Nanobody mutants against archaeal SepF

The target was the archaeal cell division protein SepF: MQKESEKTIYLKAYPIKSYEEVKKVKDDVQAGNIVIIRFTPLVKKSLDELSKSVEELYKFVMSTGGDIARLGEDRIVITPPGIRIYREGGLKY

The starting nanobody, numbered sequentially along its chain, was: EVQLVESGGGLVKPGGSLRLSCAASGFTLSSYHMAWFRQAPGKEREFVSAIFRSGSTLYARSVKGRFTISRDNAKNSLYLQMNSLRAEDTAVYYCAAGKSVIPGFFEDDMDYWGQGTLVTVSS

Predicted structure:
Amino acid sequence: MQKESEKTIYLKAYPIKSYEEVKKVKDDVQAGNIVIIRFTPLVKKSLDELSKSVEELYKFVMSTGGDIARLGEDRIVITPPGIRIYREGGLKY
Amino acid sequence: EVQLVESGGGLVKPGGSLRLSCAASGFTLSSYHMAWFRQAPGKEREFVSAIFRSGSTLYARSVKGRFTISRDNAKNSLYLQMNSLRAEDTAVYYCAAGKSVIPGFFEDDMDYWGQGTLVTVSS
Repeated sequence: MQKESEKTIYLKAYPIKSYEEVKKVKDDVQAGNIVIIRFTPLVKKSLDELSKSVEELYKFVMSTGGDIARLGEDRIVITPPGIRIYREGGLKY
Repeated sequence: EVQLVESGGGLVKPGGSLRLSCAASGFTLSSYHMAWFRQAPGKEREFVSAIFRSGSTLYARSVKGRFTISRDNAKNSLYLQMNSLRAEDTAVYYCAAGKSVIPGFFEDDMDYWGQGTLVTVSS
């Protein structure tokens, strides 16, 4: 029998400023949290780093069974397995 | 004018193979992230596979290991090699292209869509 009681699922929101910070994002999601990243600092710094970061996050989500979606103009939401992003009649970016 | 035209669909037995093609015109295919989606009767359109502008690839879990996405920039074409086909792969397959700097592979992230090609996997 597996107990999951009293585990808090956090919604963590923070900017990412470099490709190296993708590891922190993946670690937070692997810990069972929802992560919202603001990628504006990366747009200003390097579009190549932004593309690489987003590609890696997509691959991560597909390997773990979680979900990922753009949230507005400057944010991306990443979820762990079991939490899906609703698209019909909901947020579509 | 941008156009995506799929071809290569048809009837195939379980365990068989098909290769889908998507010819792009009106834009340079390598400047876009490209994707395949599919829609089975009575179901919502779902992601199948993508190739980023970088050339990196992405696969839905249900097709990974069986399908291979590729592109030929000289022919301005996208391909989907489908092996070990199953009845549940029966669907209309769509080619799609997205220009956004930030890639996304949900329906509303794609700017252009093809008309679809039917794949039927049946005994």

All structures and outcomes here were predicted by a model, and experiments might show something different.

1. The double mutant S100F, F106I was predicted to bind far worse than the starting design, which remained the reference. Both positions lay in the binder's CDR3, where Ser100 had grazed target Arg70 and Phe106 had rested against target Ile68, Ala69 and Arg87. The mutant could not be placed on the target with confidence. Added bulk at 100 or loss of the ring at 106 could have been responsible, and the pair did not separate the two.

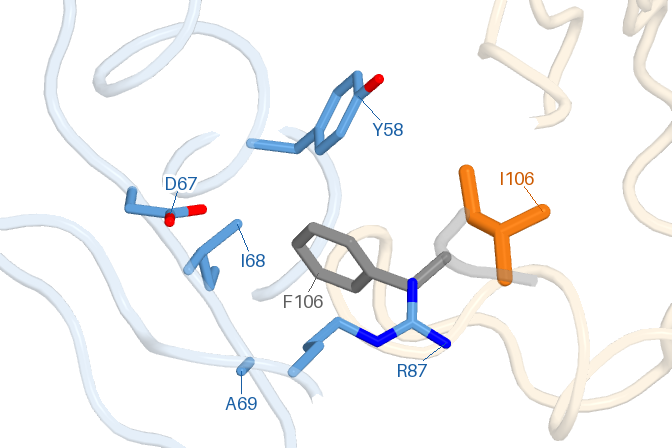
F106I near target Ile68, Ala69 and Arg87, with the old side chain in gray, the new one in orange and target residues in blue. The close-ups each come from a single predicted structure, whose polar contacts are dashed; the text follows the consensus of the predictions, so the two can differ.

2. S54N, in CDR2, had a strongly negative predicted effect. Binder Ser54 had formed a hydrogen bond with Glu55 on a target helix, and with asparagine no reliable binding mode emerged. Asparagine can also donate hydrogen bonds, so the site probably depended on the short reach and geometry of the serine hydroxyl.

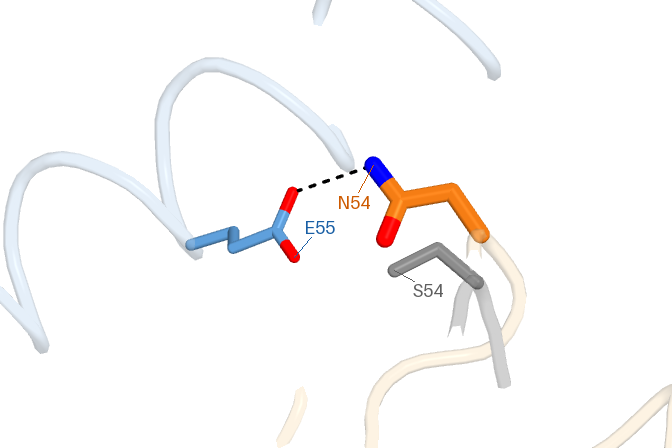
S54N beside target Glu55.

3. With P103V in CDR3, the nanobody was predicted to bind more weakly. Binder Pro103 had lain against target Val54, whereas the mutant's placement was uncertain. Valine is similarly small and nonpolar, which suggested that proline also contributed by restricting the backbone and shaping the loop.

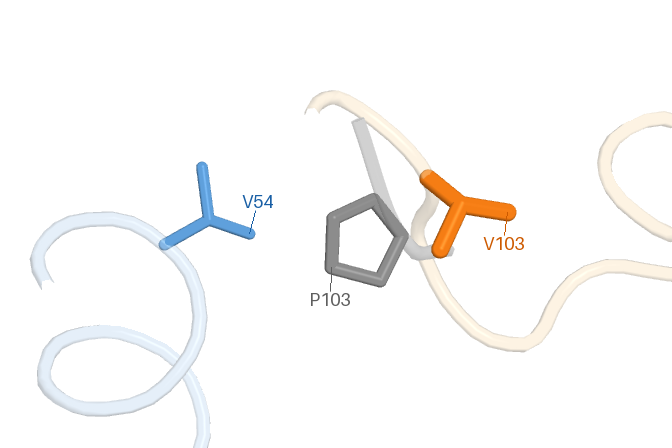
P103V beside target Val54.

4. L58W was predicted to be highly deleterious. Leu58, in the binder's CDR2, had nestled among Tyr58, Lys59 and Met62 on the target's helical surface. The tryptophan mutant gave no dependable complex, perhaps because a rigid indole was too large for a space that suited leucine.

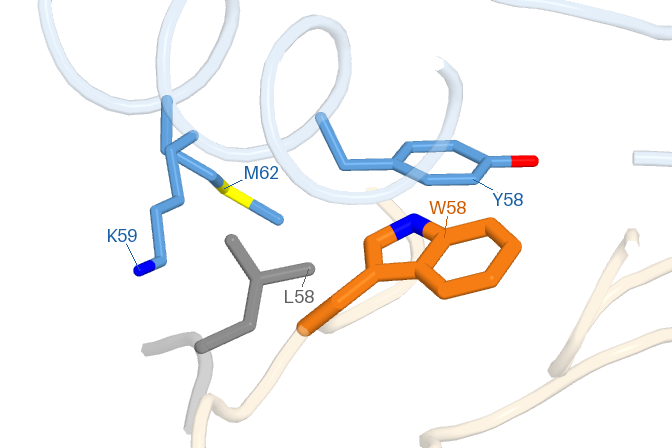
L58W among target Tyr58, Lys59 and Met62.

5. The predicted effect of V101M was negative. Val101, in the binder's CDR3, had made a nonpolar contact with target Leu47, and the mutant had no well-defined position on the target. Methionine kept the hydrophobic character, so its greater length and flexibility were the likelier cost.

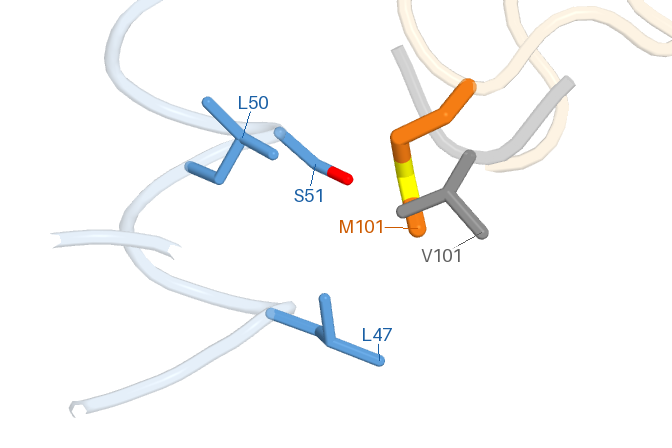
V101M near target Leu47, Leu50 and Ser51.

6. Combining L58F with F106W gave a mutant predicted to bind worse. Binder Leu58 had contacted target Tyr58, Lys59 and Met62, while binder Phe106 had contacted target Ile68, Ala69 and Arg87. Enlarging both side chains may have crowded the interface, but the modelled complex was too uncertain to show this, and neither mutation could be blamed individually.

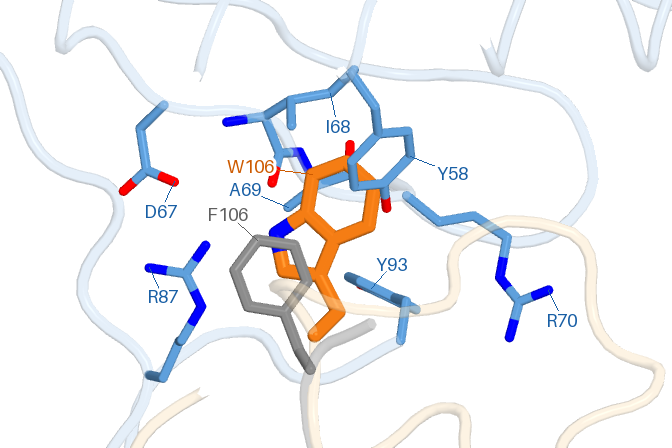
F106W, with the mutant laid onto the earlier design's pose, near target residues including Ile68, Ala69 and Arg87.

7. S56A was predicted to bind far more tightly and became the reference. In CDR2, binder Ser56 had hydrogen-bonded to target Lys59, whereas alanine only brushed target Glu55 and Lys59. The gains appeared in CDR3, where binder Ile102 acquired a backbone hydrogen bond to target Arg70 and settled against target Arg70 and Asp74. In exchange, binder Val101, Ile102 and Phe106 lost close contact with target Leu47, Val54 and Ile68, respectively. Removing the hydroxyl may have let the nanobody seat differently, although the contacts at position 56 did not themselves explain so large a gain.

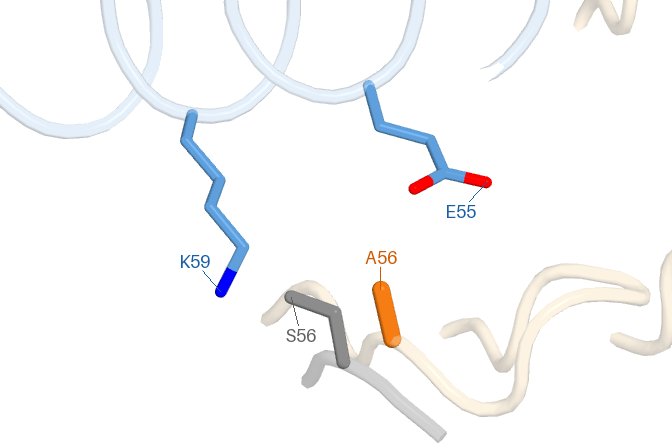
S56A beside target Glu55 and Lys59.

8. For S100W, the prediction was much weaker binding. In the reference, binder Ser100 now formed a hydrogen bond with Arg70 on a target strand. Tryptophan removed that hydroxyl, and no trustworthy arrangement of the complex was found. Together with the earlier mutant containing S100F, this suggested little room for an aromatic ring at this position.

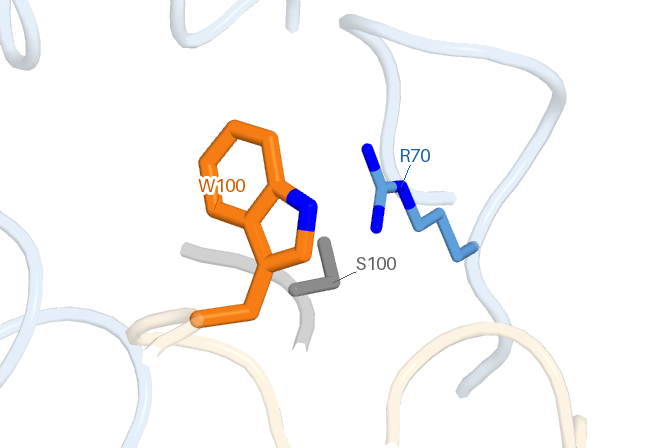
S100W beside target Arg70.

9. F106D was predicted to be beneficial and was carried forward with S56A. Binder Phe106 had lain against target Ala69, Ile85 and Arg87. Aspartate gave up the first two contacts but stayed against Arg87, a loop residue, and formed a salt bridge with it. Binder Ala56 also came into closer contact with target Glu55. Pairing with the arginine's positive charge apparently served this site better than covering it with a nonpolar ring.

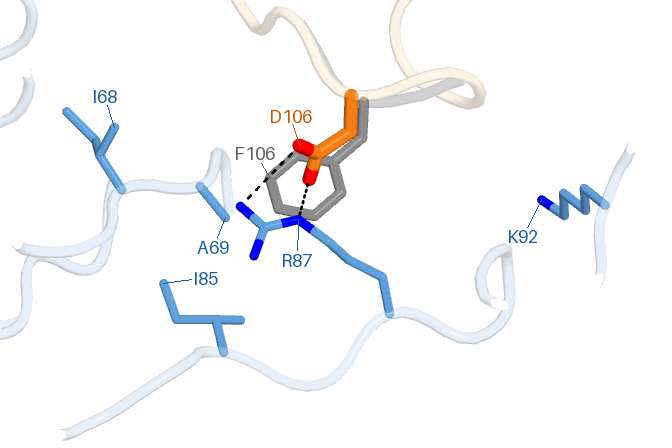
F106D near target residues including Ala69, Ile85 and Arg87.

10. Together, L58K and V101Y had a large negative predicted effect. Binder Leu58 had sat against target Tyr58, Lys59 and Met62, and binder Val101 had only skimmed target Leu47 and Leu50. The mutant's binding mode was unresolved. A positive charge near target Lys59 and a large ring near the two leucines were both plausible causes.

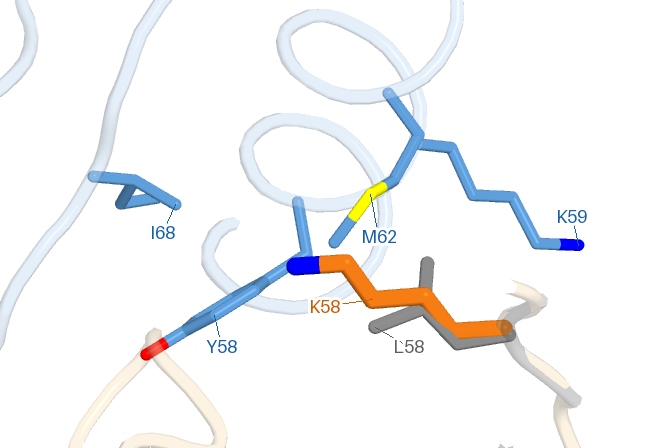
L58K, with the mutant laid onto the earlier design's pose, near target Tyr58, Lys59, Met62 and Ile68.

11. The reversion A56S was predicted to be about neutral, and the reference kept alanine. Binder Ser56 regained its hydrogen bond to target Lys59 in place of alanine's contact with target Glu55. The large advantage of alanine in mutant 7 therefore did not recur with binder Asp106 present, which suggested that the value of this position depended on the rest of the interface.

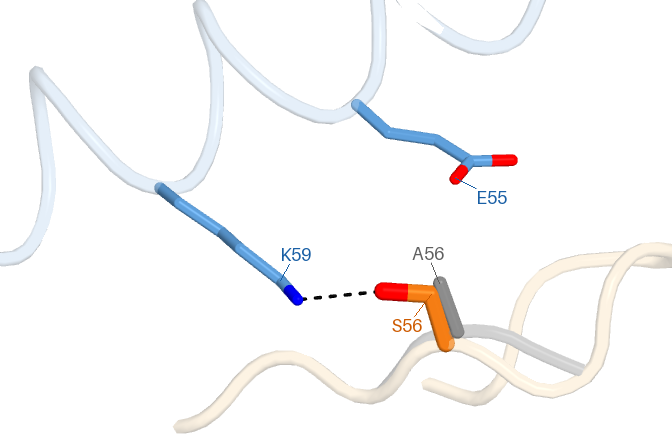
A56S beside target Glu55 and Lys59.

12. The mutant carrying V101W and D109E, both in CDR3, was predicted to bind much worse. Binder Trp101 pressed against target Leu47, which valine had scarcely reached, but binder Glu109 kept only a slight contact with target Arg70, where aspartate had formed a salt bridge. The nanobody shifted, and its Ala56, Arg61 and Ile102 lost their contacts with target Glu55, Met62 and Asp74, respectively. Either mutation could have driven the shift. Conserving the charge at 109 was not enough to preserve the salt bridge in this combination.

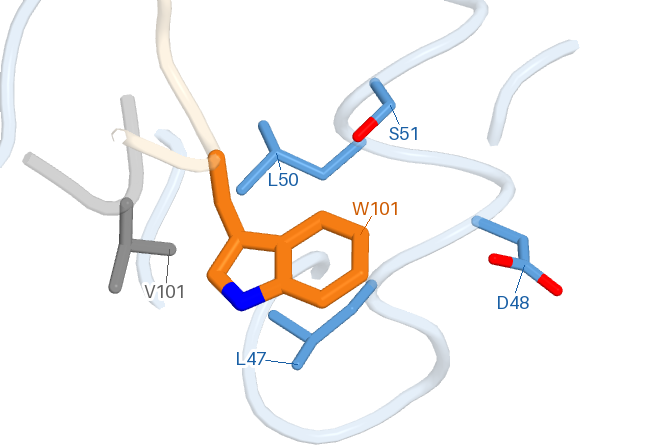
V101W near target Leu47, Asp48, Leu50 and Ser51.

13. S100D left predicted binding essentially unchanged and was not retained. Binder Asp100 lay against target Arg70 and replaced serine's hydrogen bond with a salt bridge, while binder Arg61, in the framework, lost its contact with target Met62. These changes may have offset each other. Position 100 appeared to accept a small polar side chain, whether neutral or acidic.

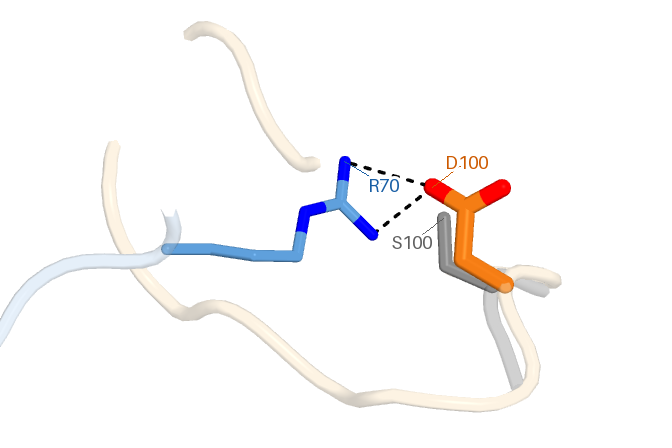
S100D beside target Arg70.

14. F52A was predicted to be severely deleterious. The ring of Phe52, in the binder's CDR2, had covered target Glu55 and Tyr58, and the alanine mutant could not be positioned reliably. A methyl group presumably left too much of this helical surface uncovered.

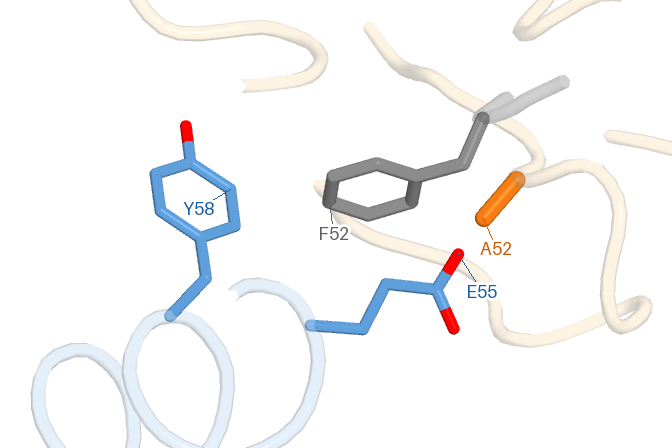
F52A beside target Glu55 and Tyr58.

15. The adjacent CDR3 mutations G98E and K99G had a positive predicted effect, and both entered the reference. Neither original residue had made a lasting contact with the target. Binder Glu98 now formed a salt bridge with target Arg70, joining binder Asp109 at that residue, while binder Gly99 still had no stable partner. The backbone of binder Gly104 also gained a hydrogen bond to target Tyr58. The new charge pair was an appealing explanation, but removing lysine's positive charge or freeing the backbone could also have helped, and neither mutation was tested alone.

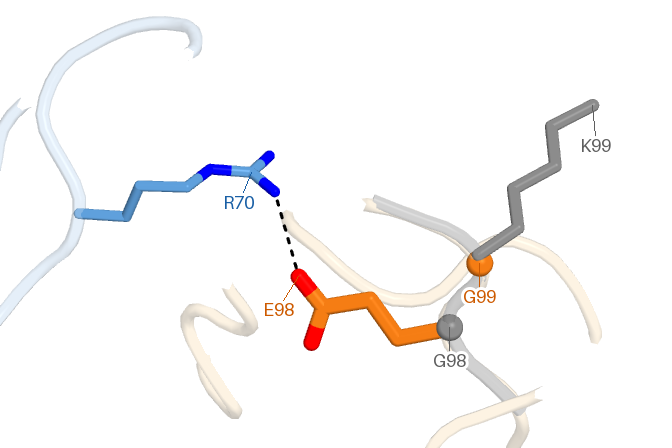
G98E and K99G near target Arg70.

16. G104W was predicted to bind far more weakly. Tryptophan at this CDR3 position reached target Arg70 and Ile76 but lost glycine's backbone hydrogen bond to target Tyr58. Although binder Ile102 regained contact with target Val54, binder Glu98 and Ser100 lost their salt bridge and hydrogen bond to target Arg70, and binder Ala56 drew away from target Glu55. The indole seemed to gain its contacts by disrupting a more valuable polar network.

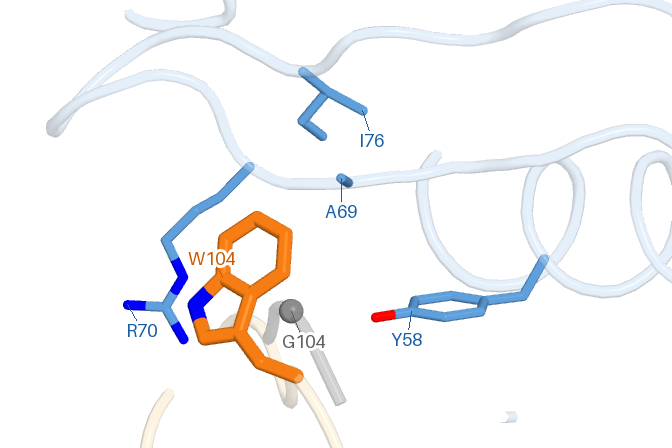
G104W among target Tyr58, Ala69, Arg70 and Ile76.

17. A strongly deleterious effect was predicted for L58D with G104H. Binder Leu58 had provided a nonpolar surface for target Tyr58, Lys59 and Met62, and the backbone of binder Gly104 had bonded to the same tyrosine. No convincing complex was obtained. Burying a carboxylate at 58 or adding a side chain at 104 could each have been costly, consistent with the earlier mutants at both positions.

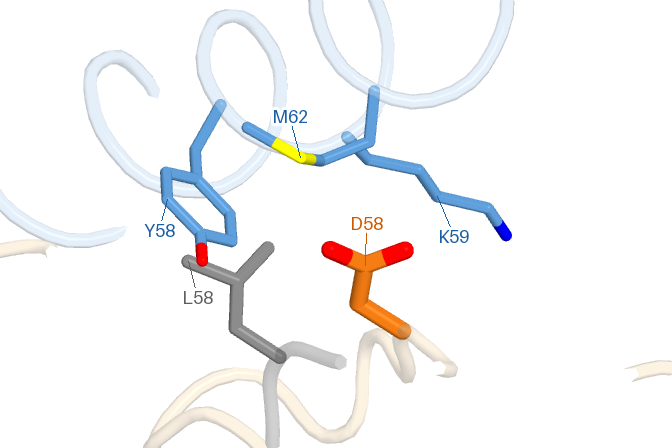
L58D among target Tyr58, Lys59 and Met62.

18. F52V with V101G was predicted to bind far worse. Binder Val52 did not maintain phenylalanine's contacts with target Glu55 and Tyr58, and binder Gly101 kept only a faint contact with target Leu50. Target Lys92 gained a contact with binder Phe47 and hydrogen bonds to the backbone of binder Gly104 and Phe105. Meanwhile, binder Gly104 lost its bond to target Tyr58, and binder Leu58 and Asp106 no longer lay against target Lys59 and Arg87, respectively. Given the result for F52A, loss of the ring was a likely contributor, though V101G may have added to the effect.

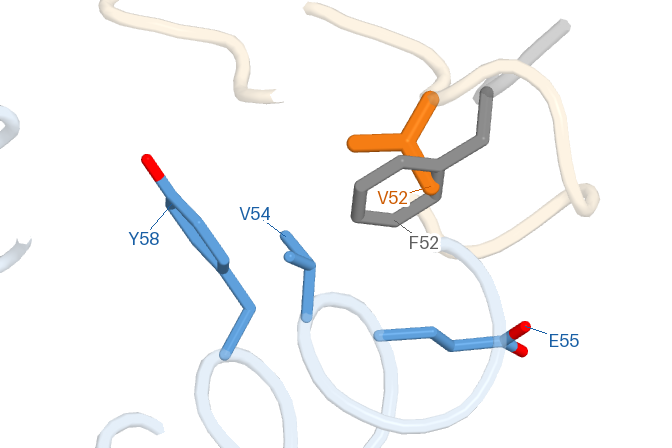
F52V near target Val54, Glu55 and Tyr58.

19. The predicted effect of I102Q was strongly negative. Ile102, in the binder's CDR3, had fitted among target Phe39, Leu50, Arg70, Asp74 and Ile76. Glutamine kept the backbone hydrogen bond to target Arg70 and the contacts with target Phe39, Arg70 and Ile76, but lost those with Leu50 and Asp74. A polar amide was probably a poor match for this largely hydrophobic site, where it would have had to shed water with little compensation.

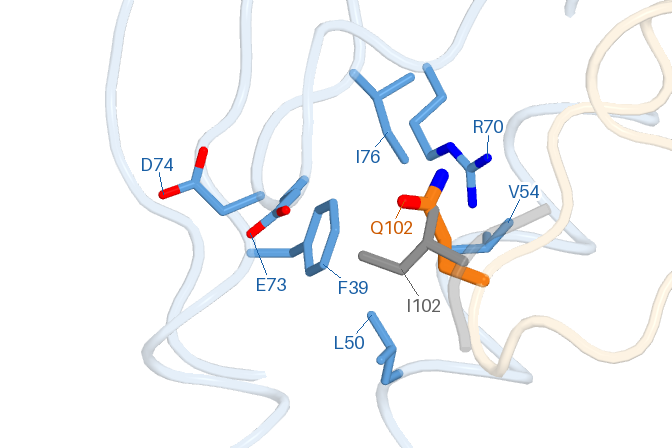
I102Q among target residues including Phe39, Leu50, Arg70, Asp74 and Ile76.

The best design overall was mutant 15, which carried S56A, G98E, K99G and F106D. It was predicted to bind far better than the starting nanobody, and its interface was modelled with confidence.

Its sequence was: EVQLVESGGGLVKPGGSLRLSCAASGFTLSSYHMAWFRQAPGKEREFVSAIFRSGATLYARSVKGRFTISRDNAKNSLYLQMNSLRAEDTAVYYCAAEGSVIPGFDEDDMDYWGQGTLVTVSS

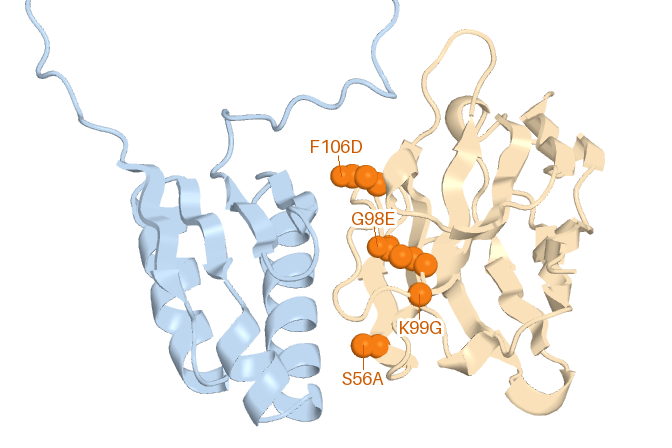
The whole final complex, with the target in pale blue, the binder in pale orange and the side chains that differ from the start as orange spheres.

On the helical surface of SepF, the predictions favored closely fitting side chains from CDR2: an aromatic Phe52 against target Glu55 and Tyr58, a short hydroxyl at Ser54 for target Glu55, and a medium-sized aliphatic Leu58 among target Tyr58, Lys59 and Met62. Binder position 56 accepted alanine or serine once Asp106 was present. In CDR3, they favored a hydrophobic Ile102 among target Phe39, Leu50 and Ile76, followed by Pro103 and Gly104, whose backbones bonded to target Tyr58. Binder Phe105 and Phe47 also lay against target Tyr58 and Met62, respectively, but were never varied.

Around the target's arginines, the predictions favored acidic and small polar binder residues: Asp106 for target Arg87, and Glu98 (introduced with Gly99), Asp109 and serine or aspartate at 100 for target Arg70. They disfavored tryptophan at binder positions 58, 100 and 104, a small side chain at 52, an amide at 54 or 102, valine at 103 and methionine at 101. Charged residues at 58 and aromatic rings at 101 also fared poorly, though only double mutants tested them. Overall, predicted binding was best when the hydrophobic contacts at 52, 58 and 102 were preserved and the target's arginines had acidic partners.